# A nanobody interface on a DUF4426 domain-containing protein

The target is a DUF4426 domain-containing protein from Zooshikella; the sequence shown may be one domain of it.

Target sequence: MFKHPNLLKTHITSQEYSVSSKFLQVFTITTLMLFGSLNTYAEENNSKTQGDYTVHYSAFPSTFLKPEIAKRYSIPRSGTTGVINISVQQKQSTGSQAVSAKVSGSAVNLLQQKNSLAFSEVKEQNAIYYLATFPYSNEEILHFNISVTTNDSTSPISVKFTKKFYKD

Starting nanobody: QVKLEESGGGLVQAGGSLRLSCAASGRISDIVFNGWFRQTPGKERELVAAIVNEKGFTHYADSVKGRFTISRDNAKSTVYLQMNSLKPEDTAVYYCAALTDEPYEYYWGPGTQVTVSS

Predicted complex (target, then binder):
């Protein structure tokens, strides 16, 4: 009885899997160009590599955290509190490894009001994060200056970026 | 060090326009924000407009939104403030400002007077 389903199988296989090699080539090329371009922007905004180390950084409103996560890390969720997350990866022969670091930094606004960032280390199974909070007002522009020093190097990695924040 | 020089101030009737210019020289690669502040006698300087060098983000005081436009010419190291629909309340000394990175330090021009008559 179900041996007749070969018609469905042939239909589905022929139409869905016949995304031709030309279709795949077009999708691959287009995706690679967009991905390469977007990755270039993301690299400028989200990571910095120096030697064998890559520093990943992200700054975002505290309201992007789920309440459970914010509570776990003692982060107040508010429309005027931001979070900066720093992680450091060291290149290995295969892949990369999260490493501990000394992380310090500041945020400055247009009025030269400086906030020194107090980072706390958070270790998860195979990840190490450095979290700090900072206040912001609606439409505030903040310039971040972050220094990362790994245990194996005395040469700090300097991460600088600017972001605009909105009150939720 | 960063050196700033304003120009384009003067006397204008209400409803008129002026364009301020600010030429920057010295260690200009360290500038993260360019801005315009203004000050009336007996009051503190207030931020009027700012532009971020990295991404071109802009900020305006509420009192000037829709009337003033800040812009930057990177080739000339010059920042502009186009001031349209001027009001007597806009009368002030206007200061060009630049905030540097490492250290975080504002540099100021000598100021240019803008006077808006009724």
């Amino acid at each position: 009885m179900f041996k007749h389903p070969n018609l469905l199988k042939t239909h589905i296989t022929s139409q869905e899997y016949s995304v031709s090699s030309k279709f795949l080539q077009v999708f691959t090329i287009t995706t690679l160009m967009l991905f390469g371009s977007l990755n270039t922007y993301a690299e400028e905004n989200n990571s910095k590599t120096q030697g064998d180390y890559t520093v990943h950084y992200s700054a975002f409103p505290s309201t992007f955290l789920k309440p459970e996560i914010a509570k776990r890390y003692s982060i107040p969720r508010s429309g005027t509190t931001g979070v900066i997350n720093i992680s450091v990866q060291q290149k290995q022969s295969t892949g990369s490894q999260a490493v501990s670091a000394k992380v310090s930094g500041s945020a400055v606004n247009l009025l030269q009001q400086k906030n020194s960032l107090a980072f706390s280390e958070v270790k998860e199974q195979n990840a190490i994060y450095y979290l700090a909070t900072f206040p912001y007002s609606n439409e505030e522009i903040l310039h971040f200056n972050i220094s990362v020093t790994t245990n194996d190097s005395t040469s700090p990695i300097s991460v600088k970026f600017t972001k605009k924040f909105y009150k939720d | 060090q960063v050196k700033l020089e304003e120009s384009g101030g003067g006397l204008v009737q209400a409803g008129g326009s002026l364009r301020l210019s600010c030429a920057a020289s010295g260690r200009i690669s360290d500038i993260v924000f360019n801005g315009w502040f203004r000050q009336t006698p007996g009051k503190e300087r207030e931020l009027v407009a700012a532009i971020v060098n990295e991404k071109g983000f802009t900020h305006y005081a509420d009192s000037v939104k829709g009337r003033f436009t800040i812009s930057r010419d990177n080739a000339k190291s010059t920042v502009y403030l186009q001031m349209n629909s001027l009001k007597p309340e806009d009368t002030a000394v206007y200061y060009c400002a630049a905030l540097t990175d490492e250290p975080y330090e504002y540099y100021w021009g000598p100021g240019t007077q803008v006077t808006v008559s009724s």

Structures and binding effects here are all computed, best read as reasonable guesses from a prediction model and not as measurements. Residues are numbered sequentially along each chain as shown.

## Phe33 and the CDR3 side chains

Introduced into the parent sequence, here the starting nanobody, F33T in CDR1 produces no net change in predicted binding. Phe33 packs against target residues Leu110, Ile141 and His143. Thr33 keeps only the Leu110 packing but adds a hydrogen bond to His143. A small polar side chain plausibly trades lost hydrophobic contact for this new bond. The parent sequence stays as it was.

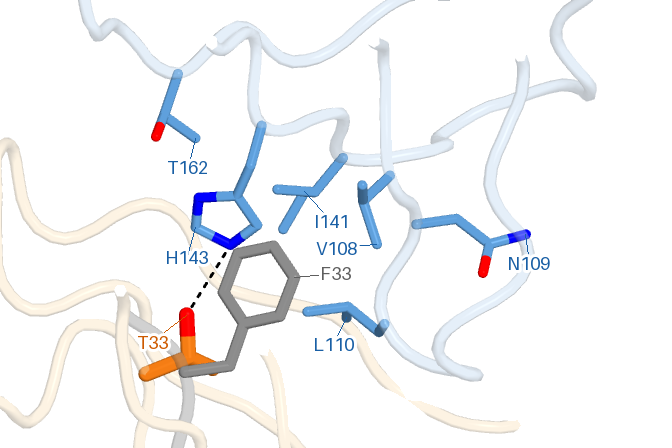
Close-up of F33T, with the old side chain in gray, the new one in orange and target residues in blue, including Leu110, Ile141 and His143. Each close-up shows one of several predicted models, with close polar atoms joined by dashes; the discussion ignores those that don't recur across predictions.

The design carrying L99I and Y106F, both in CDR3, is set against the parent sequence, and its predicted binding is found to be inferior. In the parent, Leu99 packs on target Val108 and Gln112, while the Tyr106 side chain hydrogen-bonds to the backbone of Leu110 and packs on Leu110 and Gln112. Phe106 lacks the hydroxyl needed for that bond, a likely contributor to the loss. The model gives no reliable placement for the new pair, however, and the two effects cannot be separated. Neither mutation is kept.

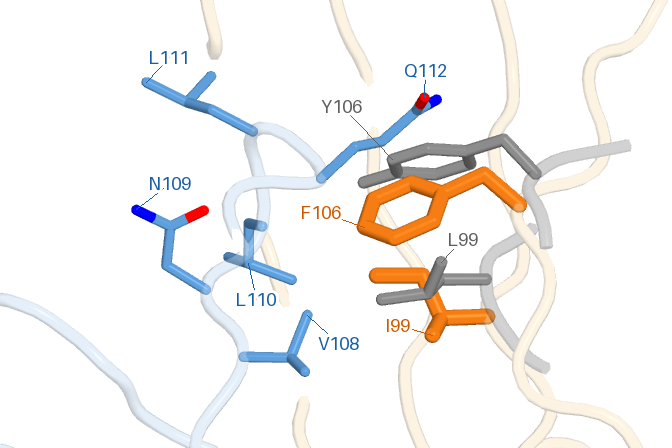
Close-up of L99I and Y106F, with target residues Val108, Leu110 and Gln112 among those drawn.

Consider V52G in CDR2 together with Y104L in CDR3, a pair that tends to worsen binding, with a large predicted loss. Val52 packs on target Ile141 and Thr162. Tyr104 packs on Val108, Lys114 and His143, and its backbone hydrogen-bonds to Gln112. Glycine has no side chain to fill Val52's place, and leucine is neither aromatic nor polar, so both changes may remove useful contact. With no dependable pose for the variant, this remains an inference about the pair. The parent sequence is retained.

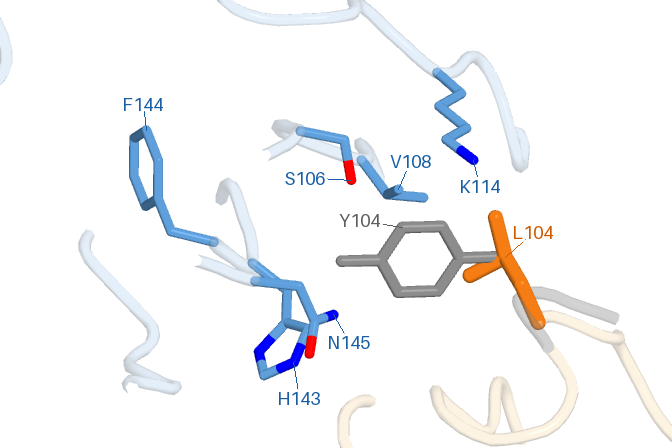
Close-up of Y104L, with target residues Val108, Lys114, His143 and Asn145 among those drawn.

## CDR2 and the acidic CDR3 residues

It is F57S in CDR2 and E102Y in CDR3 whose consequences are reported here: predicted binding worsens by a large margin. Phe57 makes only light contact with target residues Ile141, Thr162, Lys163 and Lys164. Glu102 is more firmly engaged, through a hydrogen bond to Asn145 and a salt bridge with Lys160. Tyrosine carries no negative charge to pair with that lysine, which may explain part of the loss, although the new pose is uncertain and the share of each mutation is unknown. Both are dropped.

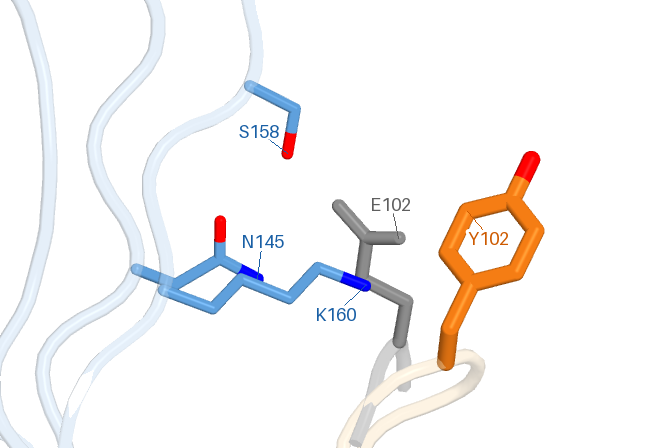
Close-up of E102Y, laid onto the earlier design's pose, with target residues Asn145, Ser158 and Lys160.

When F33T in CDR1 is combined with E54R in CDR2, contact with the target should weaken, and the predicted loss is large. Phe33 packs on target Leu110, Ile141 and His143, whereas Glu54 only grazes Phe161 and Thr162. F33T alone is predicted to be neutral, so the loss points to E54R or to the combination. Placing a positive charge near a lysine-rich stretch of the target is one possible reason, but no trustworthy pose supports it. The parent sequence is unchanged.

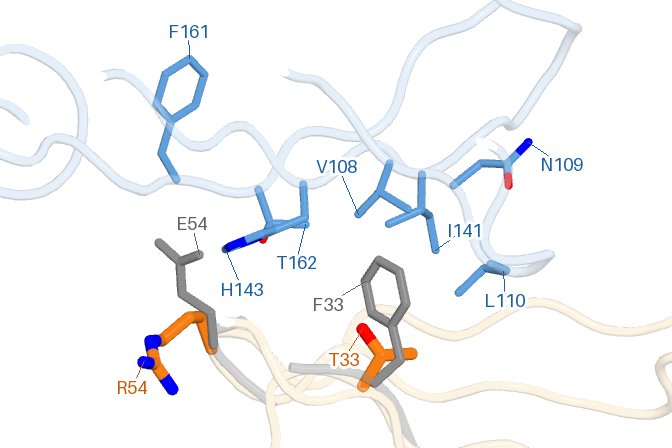
Close-up of F33T and E54R, laid onto the earlier design's pose, with target residues Leu110, His143, Phe161 and Thr162 among those drawn.

Against the target, D101E and E105D, both in CDR3, make for a much worse binder by prediction. Asp101 hydrogen-bonds to target His143 and Asn145, and it both packs on and forms a salt bridge with Lys160. Glu105 lies at the edge, lightly touching Gln112. Both mutations preserve negative charge and alter only side-chain length, so charge does not account for the result. The variant's pose is unreliable, and the contacts offer no clear explanation. Neither mutation goes forward.

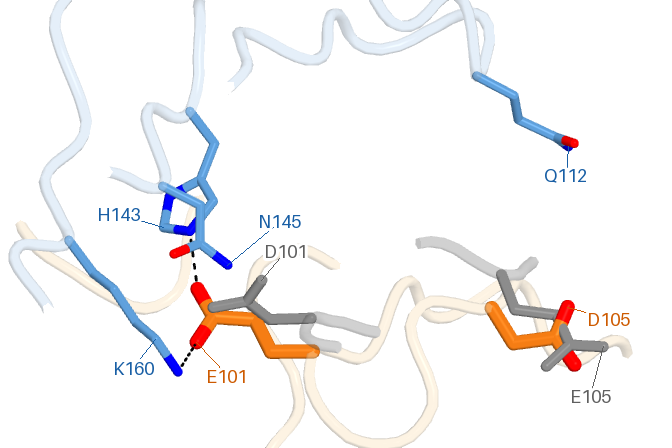
Close-up of D101E and E105D, with target residues Gln112, His143, Asn145 and Lys160.

## CDR3 against Val108, Leu110 and Gln112

Introduced into the parent sequence, H59K in CDR2 and Y104H in CDR3 together produce a loss in predicted binding. His59 gives up its packing on target Leu110, and Lys59 makes only slight contact with Asn138, Glu139 and Ile141. Tyr104 packs on Val108, Lys114 and His143 and forms a backbone hydrogen bond to Gln112; His104 keeps only Val108. Framework Leu47 also loses contact with Leu111. The smaller ring at 104 probably covers less of the target, but the pair is not separated. The parent sequence stands.

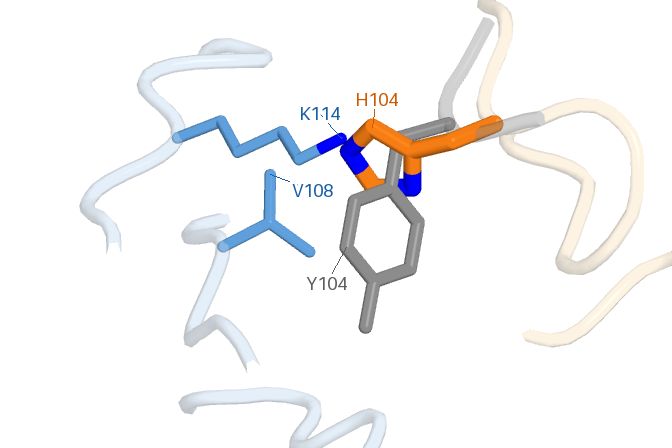
Close-up of Y104H, with the old binder laid onto the new pose and target residues Val108 and Lys114.

The L99M variant, altered in CDR3, is set against the parent sequence, and its predicted binding is found to be superior. Met99 packs on the same target residues as Leu99, Val108 and Gln112. Elsewhere, the Glu102 salt bridge with Lys160, the Tyr104 packing on His143 and the Tyr106 packing on Leu110 all disappear. The listed contacts therefore do not explain the gain. L99M is carried forward in a new parent sequence.

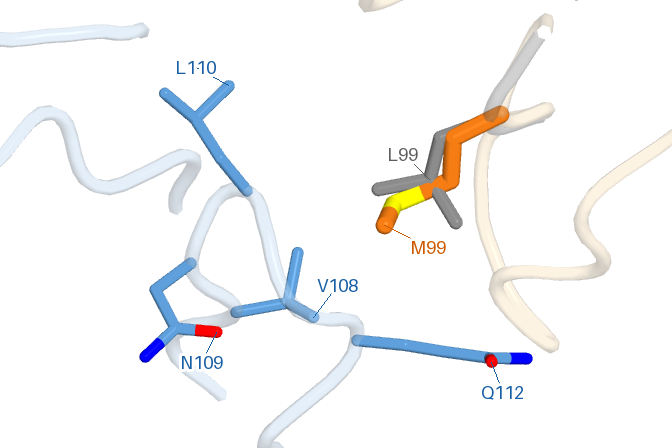
Close-up of L99M, with target residues Val108, Asn109, Leu110 and Gln112.

Consider D101F in CDR3, which tends to worsen binding, with a large predicted loss. In the parent, Asp101 hydrogen-bonds to target His143 and Asn145, packs on His143 and Lys160, and forms a salt bridge with Lys160. Phenylalanine is bulky and uncharged, so it cannot replace the salt bridge, a plausible reason for the loss. The model finds no settled pose to confirm it. Asp101 remains.

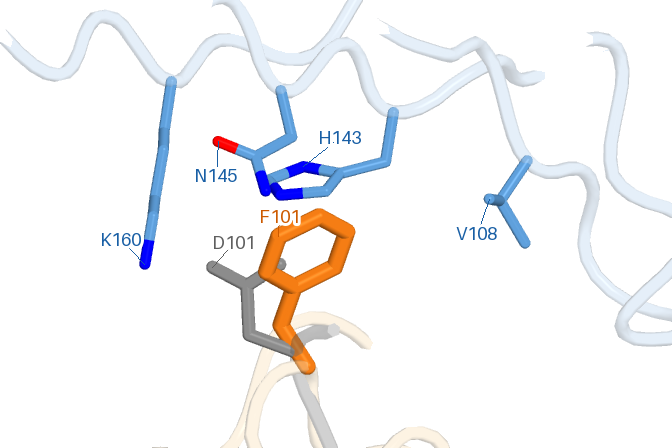
Close-up of D101F, with target residues Val108, His143, Asn145 and Lys160.

It is A50L in CDR2 and Y104M in CDR3 whose consequences are reported here: predicted binding worsens greatly. Ala50 packs on target Leu110. Tyr104 now hydrogen-bonds to Ser106 and Asn145, packs on Val108 and Lys114, and makes a backbone hydrogen bond to Gln112. Methionine lacks the tyrosine hydroxyl, while leucine adds bulk at position 50; either could hurt. The pose is too uncertain to tell which matters, and both mutations are set aside.

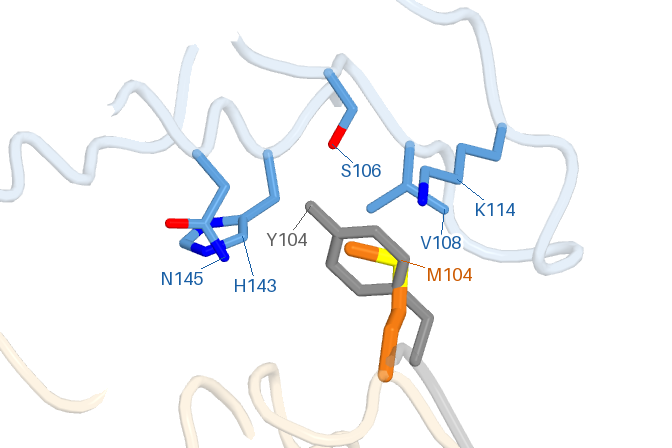
Close-up of Y104M, with target residues Ser106, Val108, Lys114, His143 and Asn145.

## CDR2 along Thr162 and its lysine neighbors

When K55E and F57Y are applied in CDR2, contact with the target should strengthen. Lys55 has no steady target contact, whereas the Glu55 side chain hydrogen-bonds to the backbone of Thr162 and packs on that residue. Phe57 packs on Thr162 and Lys163; Tyr57 also reaches Ile141 and Lys164. Met99 shifts its packing from Val108 to Leu110. An acidic side chain probably suits this lysine-rich area better than a basic one, though the gain belongs to the pair. Both mutations join the parent sequence.

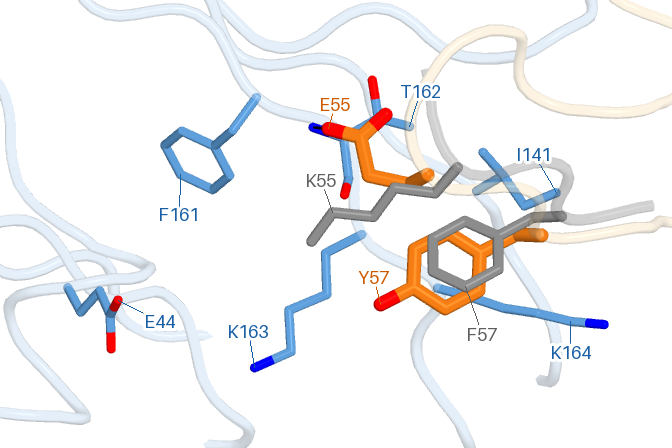
Close-up of K55E and F57Y, with target residues Ile141, Thr162, Lys163 and Lys164 among those drawn.

Against the target, E54R in CDR2 and D101E in CDR3 make for a better binder by prediction. Glu54 has no steady contact, while the Arg54 side chain hydrogen-bonds to the backbone of Lys160. Glu101 preserves Asp101's hydrogen bond to His143, its packing on His143 and Lys160, and its salt bridge with Lys160. Phe33 gains packing on Asn109, Tyr104 a hydrogen bond to Asn145, and Tyr106 packing on Leu110. The added contacts may explain the gain, which cannot be assigned to either mutation. Both are carried forward.

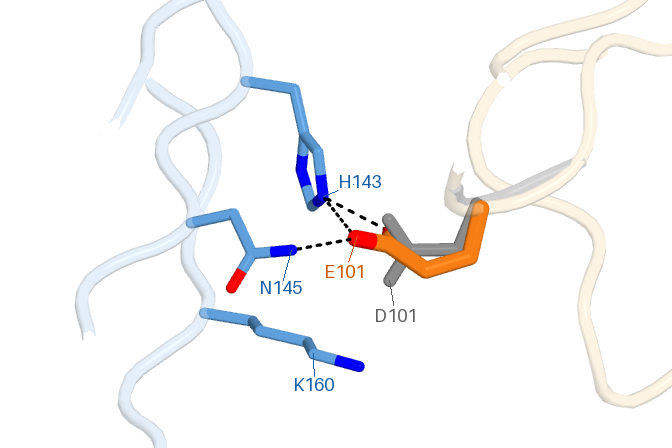
Close-up of D101E, with target residues His143, Asn145 and Lys160.

Introduced into the parent sequence, E55D in CDR2 produces a loss in predicted binding. Glu55 hydrogen-bonds to the backbone of target Thr162 and packs on it; Asp55 hardly reaches that residue. Phe33 also loses its packing on Asn109. The charge is the same, so the shorter side chain is the likely reason. Glu55 is kept.

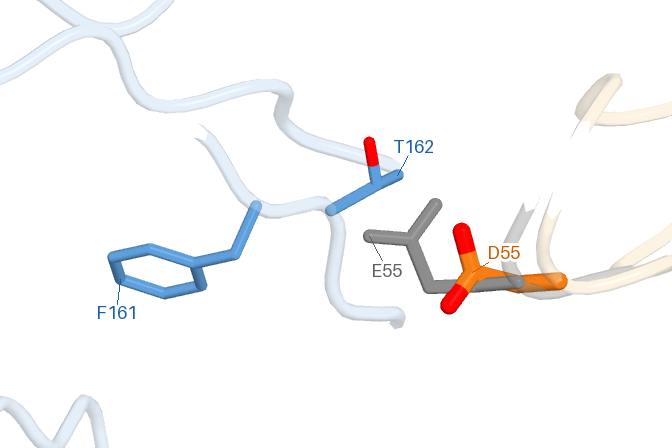
Close-up of E55D, with target residues Phe161 and Thr162.

## Tyr106 and the surroundings of Lys160

The Y106F variant, altered in CDR3, is set against the parent sequence, and its predicted binding is found to be far inferior. Tyr106 hydrogen-bonds through its side chain to the backbone of target Leu110 and packs on Leu110 and Gln112. Phe106 retains only the Gln112 packing, and Phe33 loses Asn109, Ile141 and His143. Since the mutation removes just a hydroxyl, loss of its hydrogen bond is the likeliest cause. Tyr106 stays.

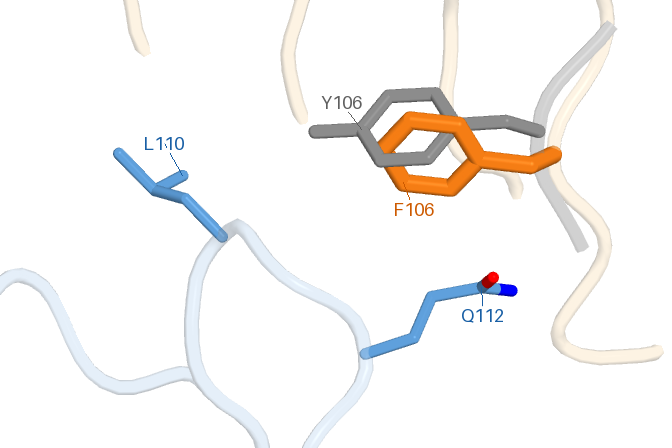
Close-up of Y106F, with target residues Leu110 and Gln112.

Consider R54K in CDR2, which tends to leave predicted binding alone. Arg54 hydrogen-bonds to the backbone of target Lys160, while Lys54 makes only passing contact there, and Phe33 loses its packing on Asn109. Both side chains are positively charged, which may be why the exchange is tolerated. The parent sequence keeps Arg54.

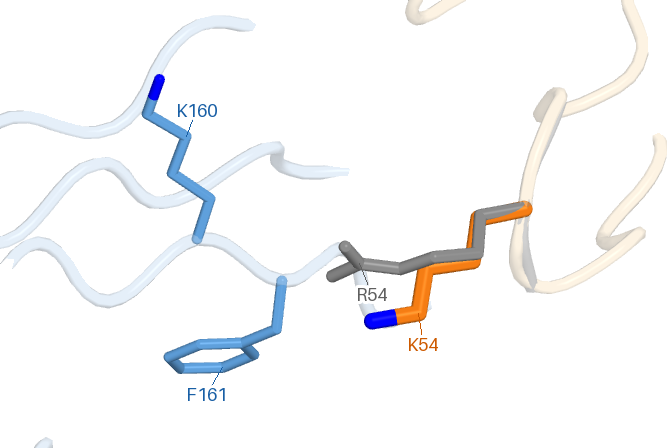
Close-up of R54K, with target residues Lys160 and Phe161.

It is V32I in CDR1 and E101R in CDR3 whose consequences are reported here: predicted binding worsens by a large margin. Ile32 keeps Val32's packing on target His143. Arg101 still packs on His143 and Lys160 but loses Glu101's hydrogen bond and salt bridge, leaving like charges close together. Glu102 also loses a salt bridge with Lys114, and Tyr104 its hydrogen bond to Asn145. Charge repulsion at Lys160 is the probable reason, although the two mutations are not tested apart. Neither is adopted.

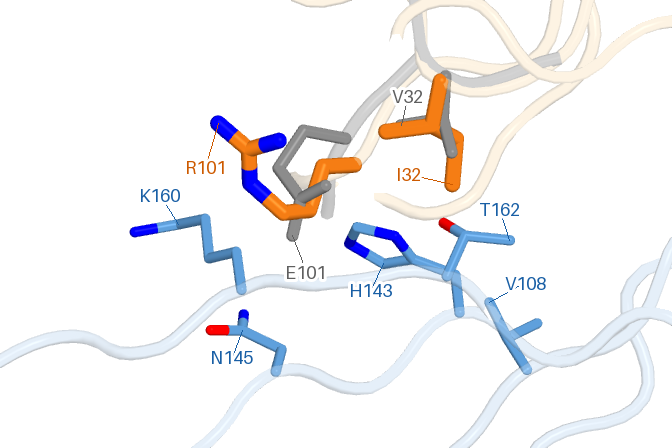
Close-up of V32I and E101R, with target residues His143, Asn145 and Lys160 among those drawn.

## The complete interface

The best design overall is the parent sequence left standing, which carries E54R, K55E, F57Y, L99M and D101E. Its predicted binding is far better than that of the starting nanobody.

Final nanobody: QVKLEESGGGLVQAGGSLRLSCAASGRISDIVFNGWFRQTPGKERELVAAIVNREGYTHYADSVKGRFTISRDNAKSTVYLQMNSLKPEDTAVYYCAAMTEEPYEYYWGPGTQVTVSS

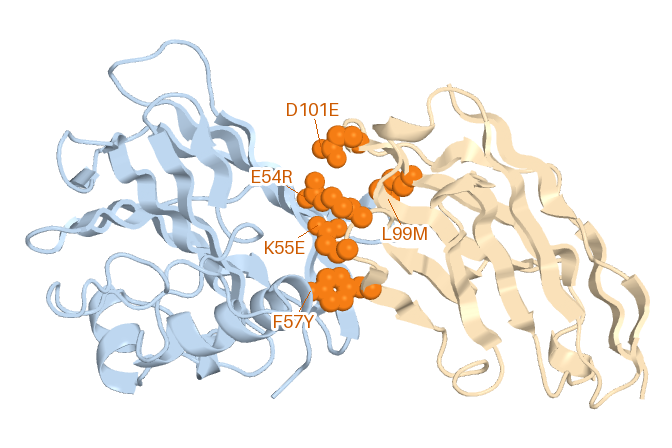
The whole final complex, with the target in pale blue, the binder in pale orange and the side chains that differ from the start as orange spheres.

## What this target wants from a binder

The predictions favor an acidic side chain at binder position 101, facing target Lys160 and His143. Phenylalanine is strongly disfavored there, and arginine fares badly alongside V32I. Aspartate and glutamate both appear workable, but D101E falls in one pair and rises in another, so its own effect is unresolved.

Tyrosine at 106 has the clearest support: removing its hydroxyl alone brings a large predicted loss, along with the hydrogen bond to Leu110. Tyrosine also looks preferable at 104, where leucine, histidine and methionine all accompany losses, though always beside a second mutation. At 99, methionine is favored over leucine for reasons the contacts do not reveal; isoleucine is untested alone.

In CDR2, glutamate at 55 suits Thr162 and the nearby lysines, and aspartate appears too short. Tyrosine at 57 offers broad contact, but its benefit is not isolated from that of Glu55. Position 54 accepts arginine or lysine in the later design, while E54R accompanies a large loss in the starting one, so its value seems to depend on context. Position 33 tolerates threonine in the starting nanobody.

Overall, the predictions favor acidic groups opposite the target's lysines, tyrosine where a hydroxyl can hydrogen-bond, and compact hydrophobic packing around Leu110. They caution against uncharged or basic replacements at 101 and against shortening Glu55.